# Reshaping a minibinder's interface with a TF-B3 domain-containing protein

The target was a TF-B3 domain-containing protein from the mimosoid clade.

Target sequence: MDPHDPWGVLSLSLTLYDDLWRVKKVLTEDDTSIKNGLVLRKKVVAEMLLPVLGENDERDAQTADGAELWFWDIDTQSLHQLFLKKEASSGPYKITRRWNQEFNKRRKLQANDEIGLQWDRDNVHFNFSVIKRAD

Starting minibinder sequence: NPELERLKAMNAEALAGAILFAKAEAEERKRDPALAEIYRAISKAFLNEVRRLQRKIYKLEDELEAEDRRTGGGRN

Predicted starting complex, target first:
């Protein structure tokens, strides 16, 4: 909530929803490249993703296969298999394998688009949305 | 490829079911919570089927792509 927000009552209405966006990211050129991966900083993953995943997913993310994740694209009402993988012991994590096909190409993502992820505990997936398009 | 298209059609039907019963659950939640819980379970079952089909679809797409690279494409 923005304390300078003249829409304080409307912000309260929005806070009736659970933590709407656990992760927000303004996409970079790397995220929208053909390299097939959404780059996530270690601190973001440790604080925002791993607590809702399990210890098995944490370990699997450090293996060659990666940890399976499901993204529900709420904008298009579609479900997509992706993988969380730590690229190197000191490097960032990536959401990978089909990120390019299933999101970059399908959603025509661009640098400076803003995306959001929300954990859906009941369905055991992340809800995905493009919150704001680049101009 | 006929099998890929069949799997995609089945996936679309399962997805439609998941969405239909998610909407039904939301509509019944206040009026009949017991019925809403049943709709939620049905929606989750459809989502599990979507996941199963999605894994098959991606596996087949990967296999077909690999065959195209070996055979020079388009002759399967």

All structures and outcomes here are a model's predictions rather than measurements, and real binding may differ.

## The middle of helix 2

Round 1 introduced Arg51→Tyr into the binder's second helix, and predicted affinity fell sharply. Arg51 had rested against target Trp70 while hydrogen bonding to the backbone of target Asn123. The tyrosine still met Trp70 and added target Leu79, but the hydrogen bond was gone, and binder Val50 lost its own contact with Leu79. A rigid ring was probably a poor substitute for a long, flexible side chain with a polar tip. The starting sequence remained the working design.

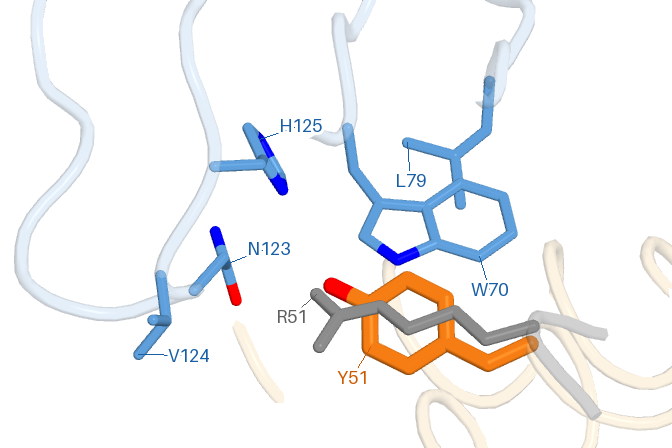
Arg51→Tyr, with the old side chain in gray, the new one in orange, and target Trp70, Leu79, Asn123, Val124 and His125 in blue. The close-ups each come from a single predicted structure, whose polar contacts are dashed; the text counts only contacts that most of the models share.

In round 2, Arg55→Tyr and Tyr58→Val were made together, and the variant was predicted to bind worse. The binder settled into a different pose. Its position 55 stayed against target Trp70 but gave up a salt bridge to target Glu68. Tyr58 had lain against target Gln81, Arg98 and Glu102, hydrogen bonding to Arg98 and Glu102, whereas the smaller valine reached only Trp70 and Gln81. Either mutation could have been responsible, and neither was kept.

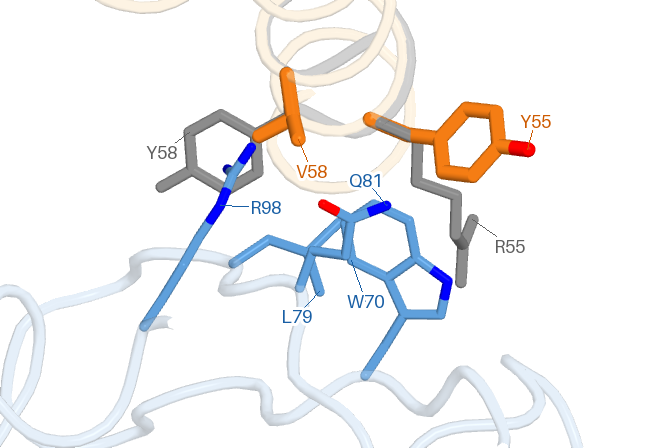
Arg55→Tyr and Tyr58→Val near target Trp70, Leu79, Gln81 and Arg98, with the old binder laid onto the new pose.

Round 3 tested Tyr58→Trp, which underperformed in silico by a wide margin. The binder could no longer be placed reliably on the target, so there were no new contacts to compare with those of the tyrosine. Tryptophan is also aromatic, but its larger ring system may have been too bulky for the site formed by target Gln81, Arg98 and Glu102. Tyr58 stayed.

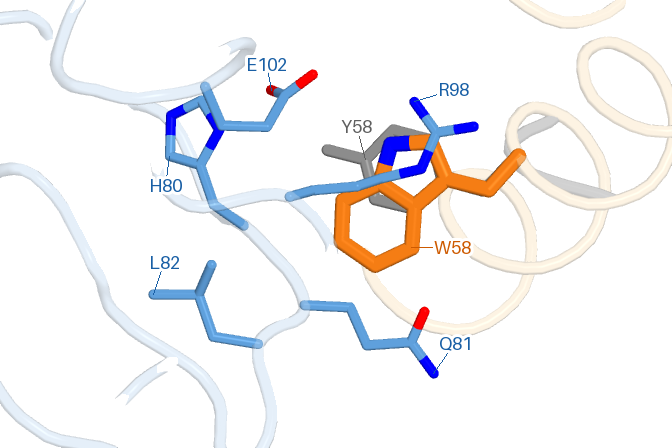
Tyr58→Trp, laid onto the earlier design's pose, beside target His80, Gln81, Leu82, Arg98 and Glu102.

With Arg55→Asn in round 4, the modelled interface deteriorated severely. Again, no dependable binding arrangement emerged. Arginine had been long enough to lie along target Trp70 and pair with target Glu68, and the much shorter asparagine plausibly could not do both jobs. The mutation was dropped.

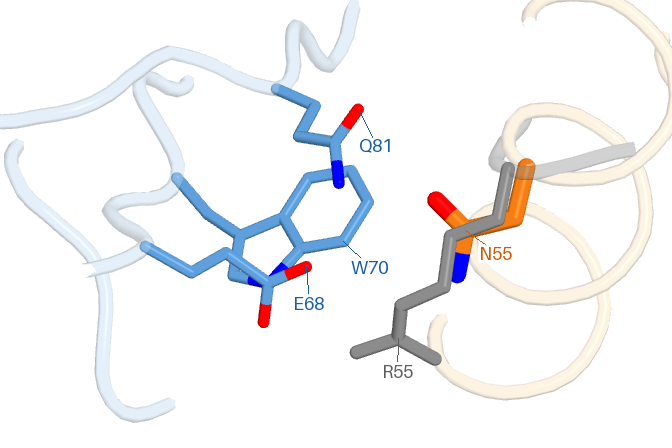
Arg55→Asn, laid onto the earlier design's pose, with target Glu68, Trp70 and Gln81.

## Helix 1 and target Trp72

Round 5 combined Leu15→Thr and Ala18→His in the first helix, and predicted affinity rose. Threonine preserved the contact that leucine had made with target Trp72. Alanine had made no consistent contact with the target, but histidine reached that same tryptophan. An imidazole ring can sit favorably against an indole, which makes the added packing a likely explanation, although this round alone could not separate the mutations. Both entered the working design.

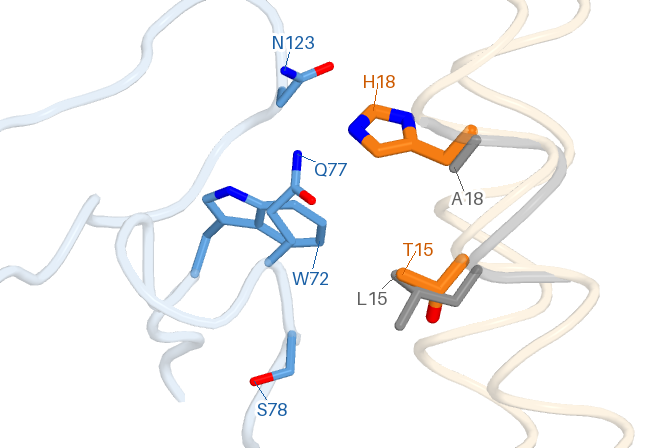
Leu15→Thr and Ala18→His with target Trp72, Gln77, Ser78 and Asn123.

## Charged and aromatic positions along the helices

Arg55→Lys, in round 6, left predicted affinity about where it was. Lysine reproduced both the salt bridge to target Glu68 and the packing against target Trp70, as might be expected of another long, positively charged side chain. A hydrogen bond that binder Tyr58 made to target His80 in the working design disappeared at no evident cost. Arg55 was retained.

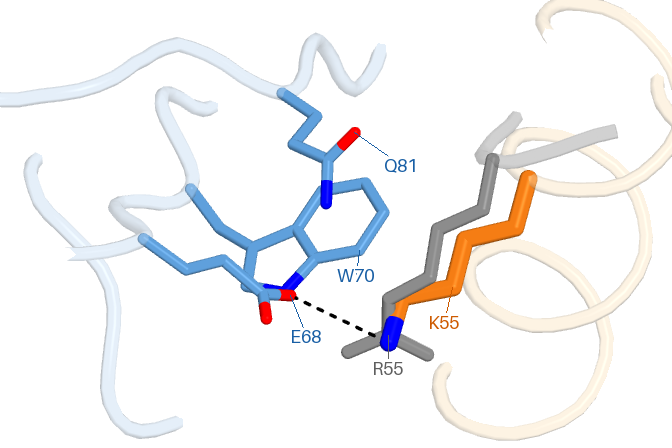
Arg55→Lys beside target Glu68, Trp70 and Gln81.

Round 7 brought Tyr58→Ile, and the variant performed on a par with the working design in silico. Isoleucine remained against target Gln81 and Arg98, while losing the tyrosine's hydrogen bond to target His80 and all contact with target Glu102. This suggested that suitably sized packing mattered more here than the hydroxyl group. With nothing gained, the working design kept its tyrosine.

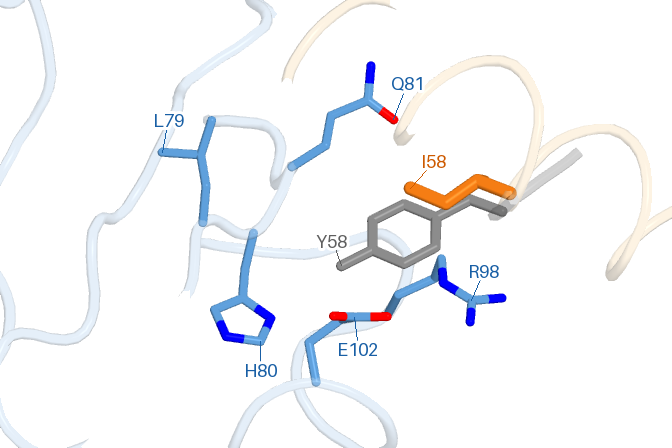
Tyr58→Ile among target Leu79, His80, Gln81, Arg98 and Glu102.

Round 8 paired Ile19→Tyr in helix 1 with Arg51→Met in helix 2, and the result was predicted to bind far worse. Ile19 had touched target Trp72 and Gln77; the tyrosine kept Gln77 but exchanged Trp72 for target Val9. Methionine, like the earlier tyrosine at position 51, lay against target Trp70 and Leu79 without bonding to the Asn123 backbone. Each helix had thus lost an interaction, so the blame could not be assigned, and the pair was discarded.

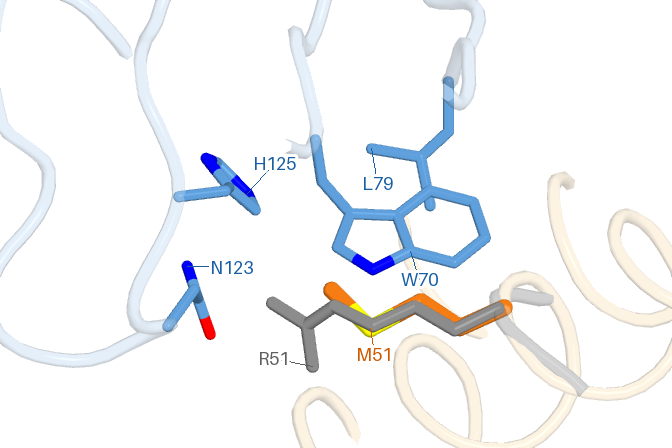
Arg51→Met near target Trp70, Leu79, Asn123 and His125, with the old binder laid onto the new pose.

The mutation in round 9 was Glu5→Arg, near the beginning of helix 1, and the modelled interface was essentially unchanged. Neither side chain had any lasting contact with the target, which probably explains why even a charge reversal mattered so little. It was not carried forward.

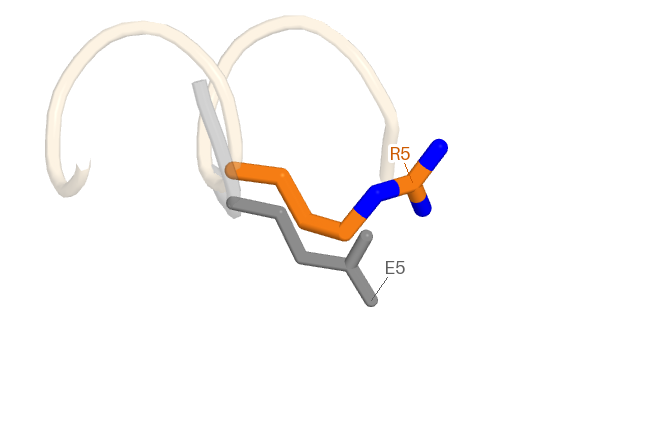
Glu5→Arg, with no target residue close enough to be drawn.

When round 10 introduced Arg40→Tyr and Arg51→Val, predicted affinity fell. At binder position 40, a salt bridge to target Asp122 gave way to packing on that residue and a hydrogen bond to its backbone. Val51 still touched target Trp70, but its side chain could not bond to the Asn123 backbone. Among other adjustments, binder Lys44 moved its hydrogen bond from the backbone of Asp122 to that of Asn123. The decline fitted a preference for arginine at 51, though the lost salt bridge may also have contributed. Both arginines stayed.

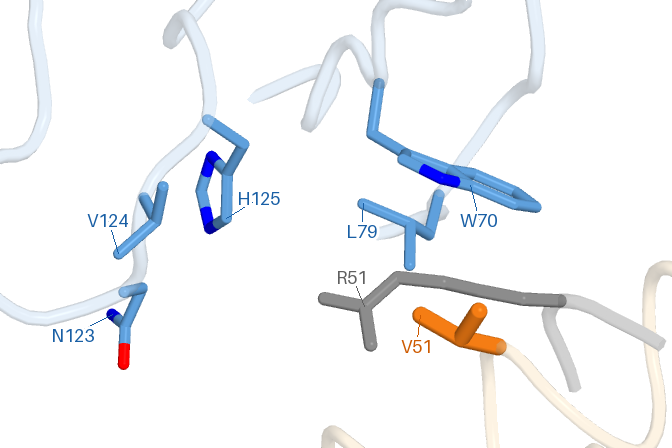
Arg51→Val with target Trp70, Leu79, Asn123, Val124 and His125.

Round 11 tried Arg55→Gln, which was predicted to bind about as well as the working design. Glutamine stayed against target Trp70 and replaced the salt bridge to target Glu68 with a hydrogen bond. Contacts shifted elsewhere too: binder Arg51 gained target Leu79, binder Gln54 lost its bond to the Leu79 backbone, and binder Glu61 lost a salt bridge to target Arg98. Taken with lysine and asparagine, this implied that position 55 needed a polar group able to reach Glu68 more than it needed a charge. The working design was unchanged.

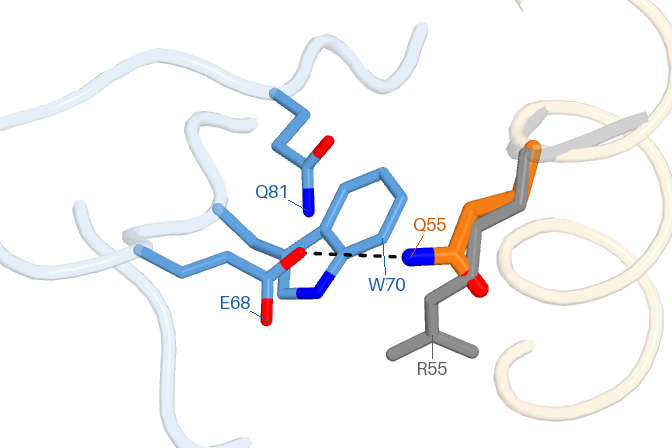
Arg55→Gln beside target Glu68, Trp70 and Gln81, with the old binder laid onto the new pose.

## Around target Leu79, Arg98 and the tryptophans

In round 12, Val50→Arg together with Arg51→Val greatly underperformed in silico. The prediction gave no trustworthy pose, so only the old contacts could be read. The mutations put a long, charged residue where valine had met the nonpolar target Leu79, and removed the arginine that linked target Trp70 and Asn123. An arginine one position earlier apparently could not stand in for Arg51, perhaps because neighbors on a helix point in different directions. Neither change was adopted.

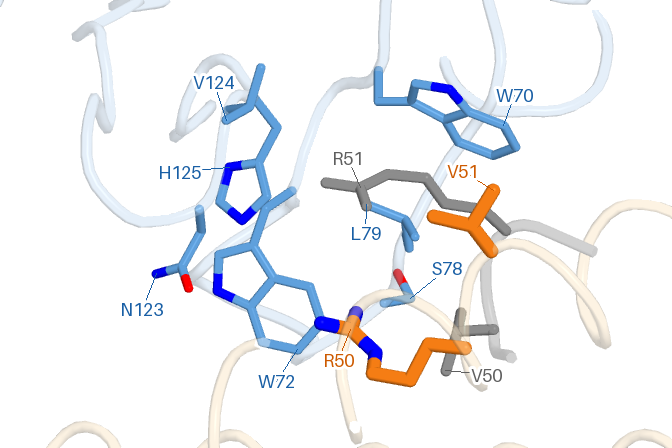
Val50→Arg and Arg51→Val with target residues including Trp70, Trp72, Leu79 and Asn123.

Round 13 made Asp62→Tyr, farther along helix 2, and predicted affinity held steady. The aspartate's salt bridge to target Arg98 vanished, and the tyrosine found no stable partner. Binder Tyr58 meanwhile traded target His80 and Glu102 for Phe83 and Arg97. Either the salt bridge contributed little or the rearrangement made up for it. Asp62 remained.

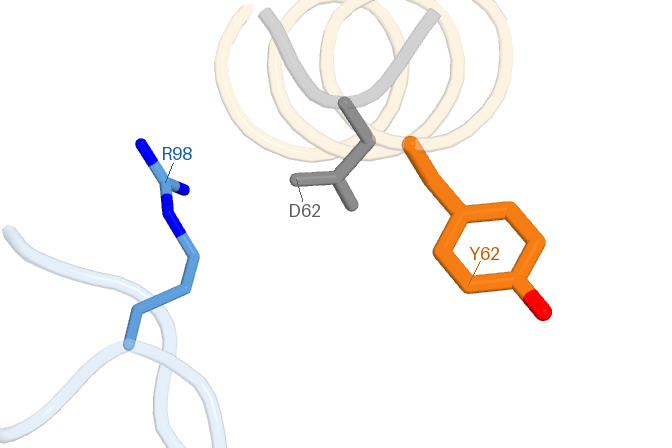
Asp62→Tyr beside target Arg98.

After Val50→Tyr in round 14, the modelled interface deteriorated markedly. The tyrosine kept valine's contact with target Leu79 and even hydrogen bonded to its backbone, and binder Leu47 also came to touch Leu79. Binder Gln54 and Tyr58 lost their bonds to the Leu79 backbone and target His80, respectively, but the same losses had been tolerated in round 11. The contacts therefore did not explain the result well, and the ring may simply have been too large. Val50 was kept.

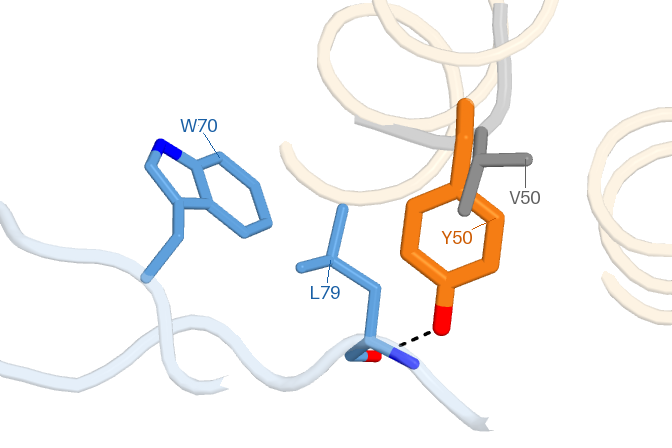
Val50→Tyr with target Trp70 and Leu79.

Round 15 returned to helix 1 with His18→Gln, and the variant was predicted to bind worse. Where histidine had rested against target Trp72, glutamine only grazed it. Because binder Thr15 was present in both designs, this comparison isolated position 18 and supported the idea that the flat ring had contributed in round 5. The value of Thr15 itself remained unknown. His18 stayed in the working design.

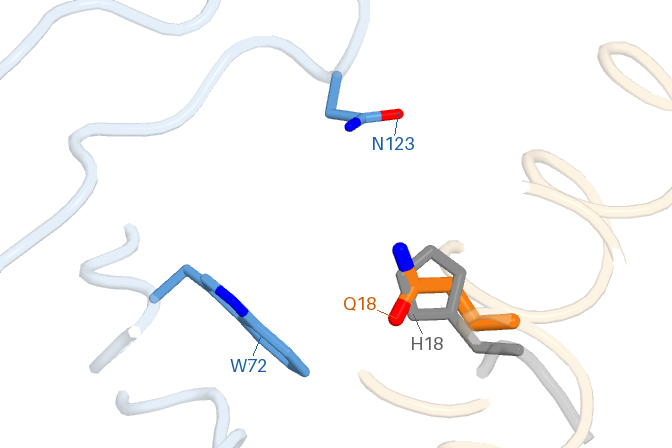
His18→Gln near target Trp72 and Asn123.

Round 16 introduced Gln54→Val in the middle of helix 2, and the modelled interface improved. Glutamine had touched target Trp70 and Leu79 and hydrogen bonded to the Leu79 backbone. Valine gave up that bond and sat against target Trp70 and Gln81, while binder Glu65 gained a salt bridge to target Arg98. A compact, nonpolar side chain may suit the surface of Trp70 better than a flexible amide, which must shed water and lose mobility on binding. Val54 joined Thr15 and His18 in the working design.

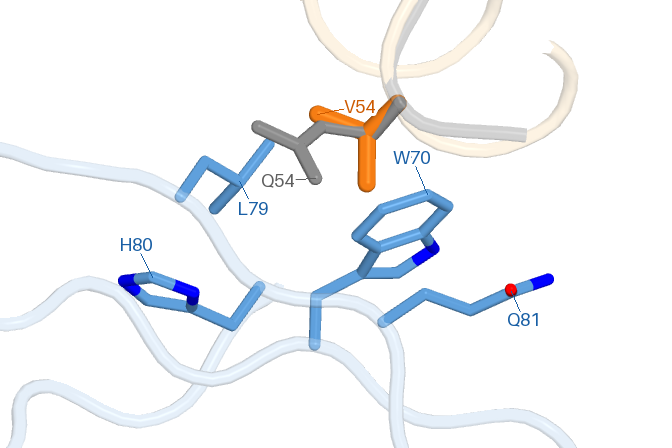
Gln54→Val among target Trp70, Leu79, His80 and Gln81.

Leu47→Ser and Tyr58→Trp came together in round 17, and predicted affinity fell steeply. Leu47 had packed against target Asn123, whereas the small serine only brushed that residue and target Leu79. Trp58 contacted target Gln81, Arg97 and Arg98 but lost the tyrosine's interactions with His80 and Glu102. Binder Glu61 also stopped packing against Arg98, and the salt bridge from binder Glu65 broke. The outcome agreed with the poor showing of tryptophan in round 3, although the serine's share could not be separated. Both mutations were set aside.

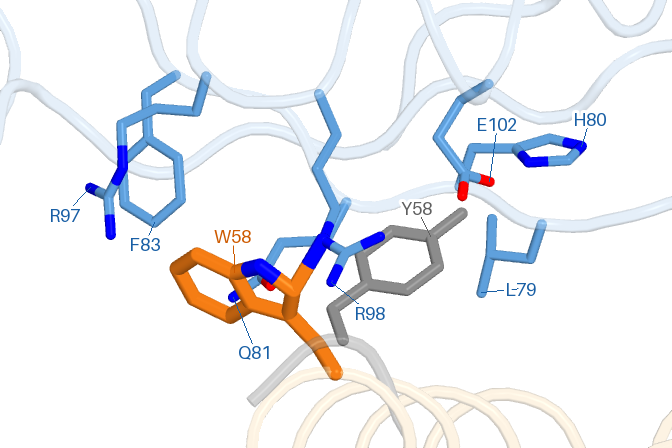
Tyr58→Trp with target residues including His80, Gln81, Arg97, Arg98 and Glu102.

In round 18, Glu65→Asp made no appreciable difference in silico. Aspartate carries the same charge on a shorter side chain, and it no longer held the salt bridge to target Arg98. As with binder Asp62, an individual charge pair seemed dispensable, perhaps because other acidic binder residues remained near that arginine. Glu65 was retained.

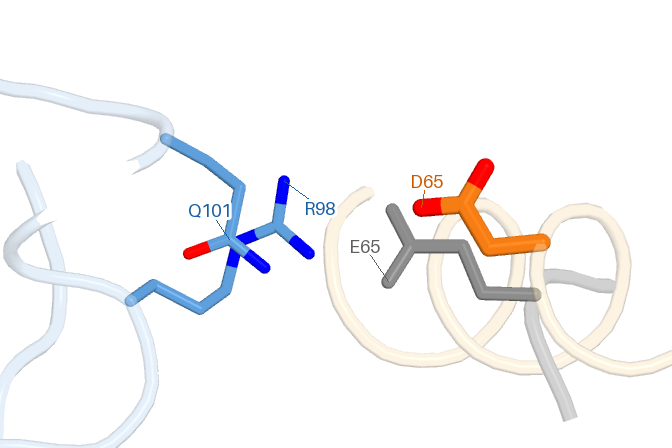
Glu65→Asp near target Arg98 and Gln101.

Round 19 tested Val54→Phe, and the variant was predicted to bind much worse. Phenylalanine still met target Trp70 but touched Leu79 in place of Gln81. Binder Leu47 also gained Leu79, while binder Tyr58 lost target His80 and binder Glu61 no longer packed against target Arg98. The large ring may have disturbed the seating of the helix, which would mean that valine's advantage depended on size as well as nonpolar character. Val54 stayed.

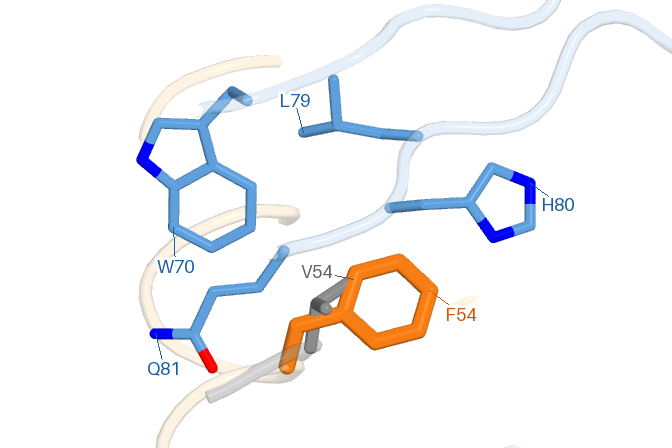
Val54→Phe among target Trp70, Leu79, His80 and Gln81.

## The whole interface

The best design of the series carried Leu15→Thr, Ala18→His and Gln54→Val. It was predicted to bind far better than the starting design, and its interface was modelled with confidence.

Final minibinder sequence: NPELERLKAMNAEATAGHILFAKAEAEERKRDPALAEIYRAISKAFLNEVRRLVRKIYKLEDELEAEDRRTGGGRN

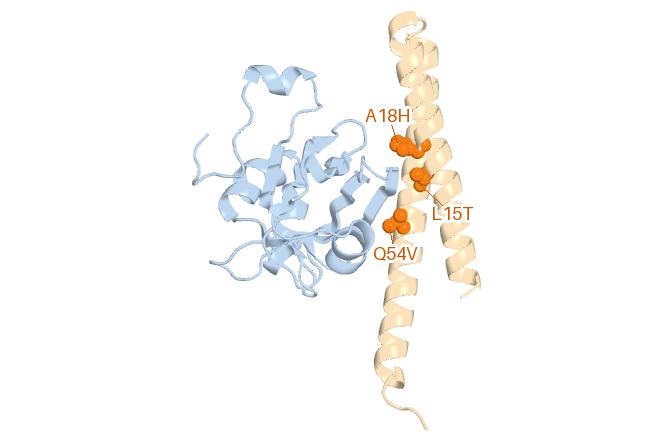
The whole final complex, with the target in pale blue, the binder in pale orange and the side chains that differ from the start as orange spheres.

The predictions favored a binder that covered both target Trp72 and Trp70. On helix 1, Thr15, His18 and Ile19 gathered around Trp72, with the clearest evidence for the histidine ring at 18. On helix 2, compact nonpolar residues were preferred at 50, against target Leu79, and at 54, against target Trp70 and Gln81. Arginine was favored at 51, where it combined packing on Trp70 with a hydrogen bond to the target's Asn123 backbone; every variant that replaced it fared worse. Binder Arg40, Lys44 and Leu47 engaged the target loop at Asp122 and Asn123, though none was tested alone.

Other binder positions allowed some choice. Position 55 accepted arginine, lysine or glutamine, all able to lie along target Trp70 and reach Glu68, and position 58 accepted tyrosine or isoleucine against target Gln81 and Arg98. Binder Glu61, Asp62 and Glu65 offered acidic partners to Arg98, but no single one of those salt bridges appeared essential. The predictions argued against the short asparagine at 55 and against added bulk in the middle of helix 2: tyrosine at 50 or 51, phenylalanine at 54 and tryptophan at 58.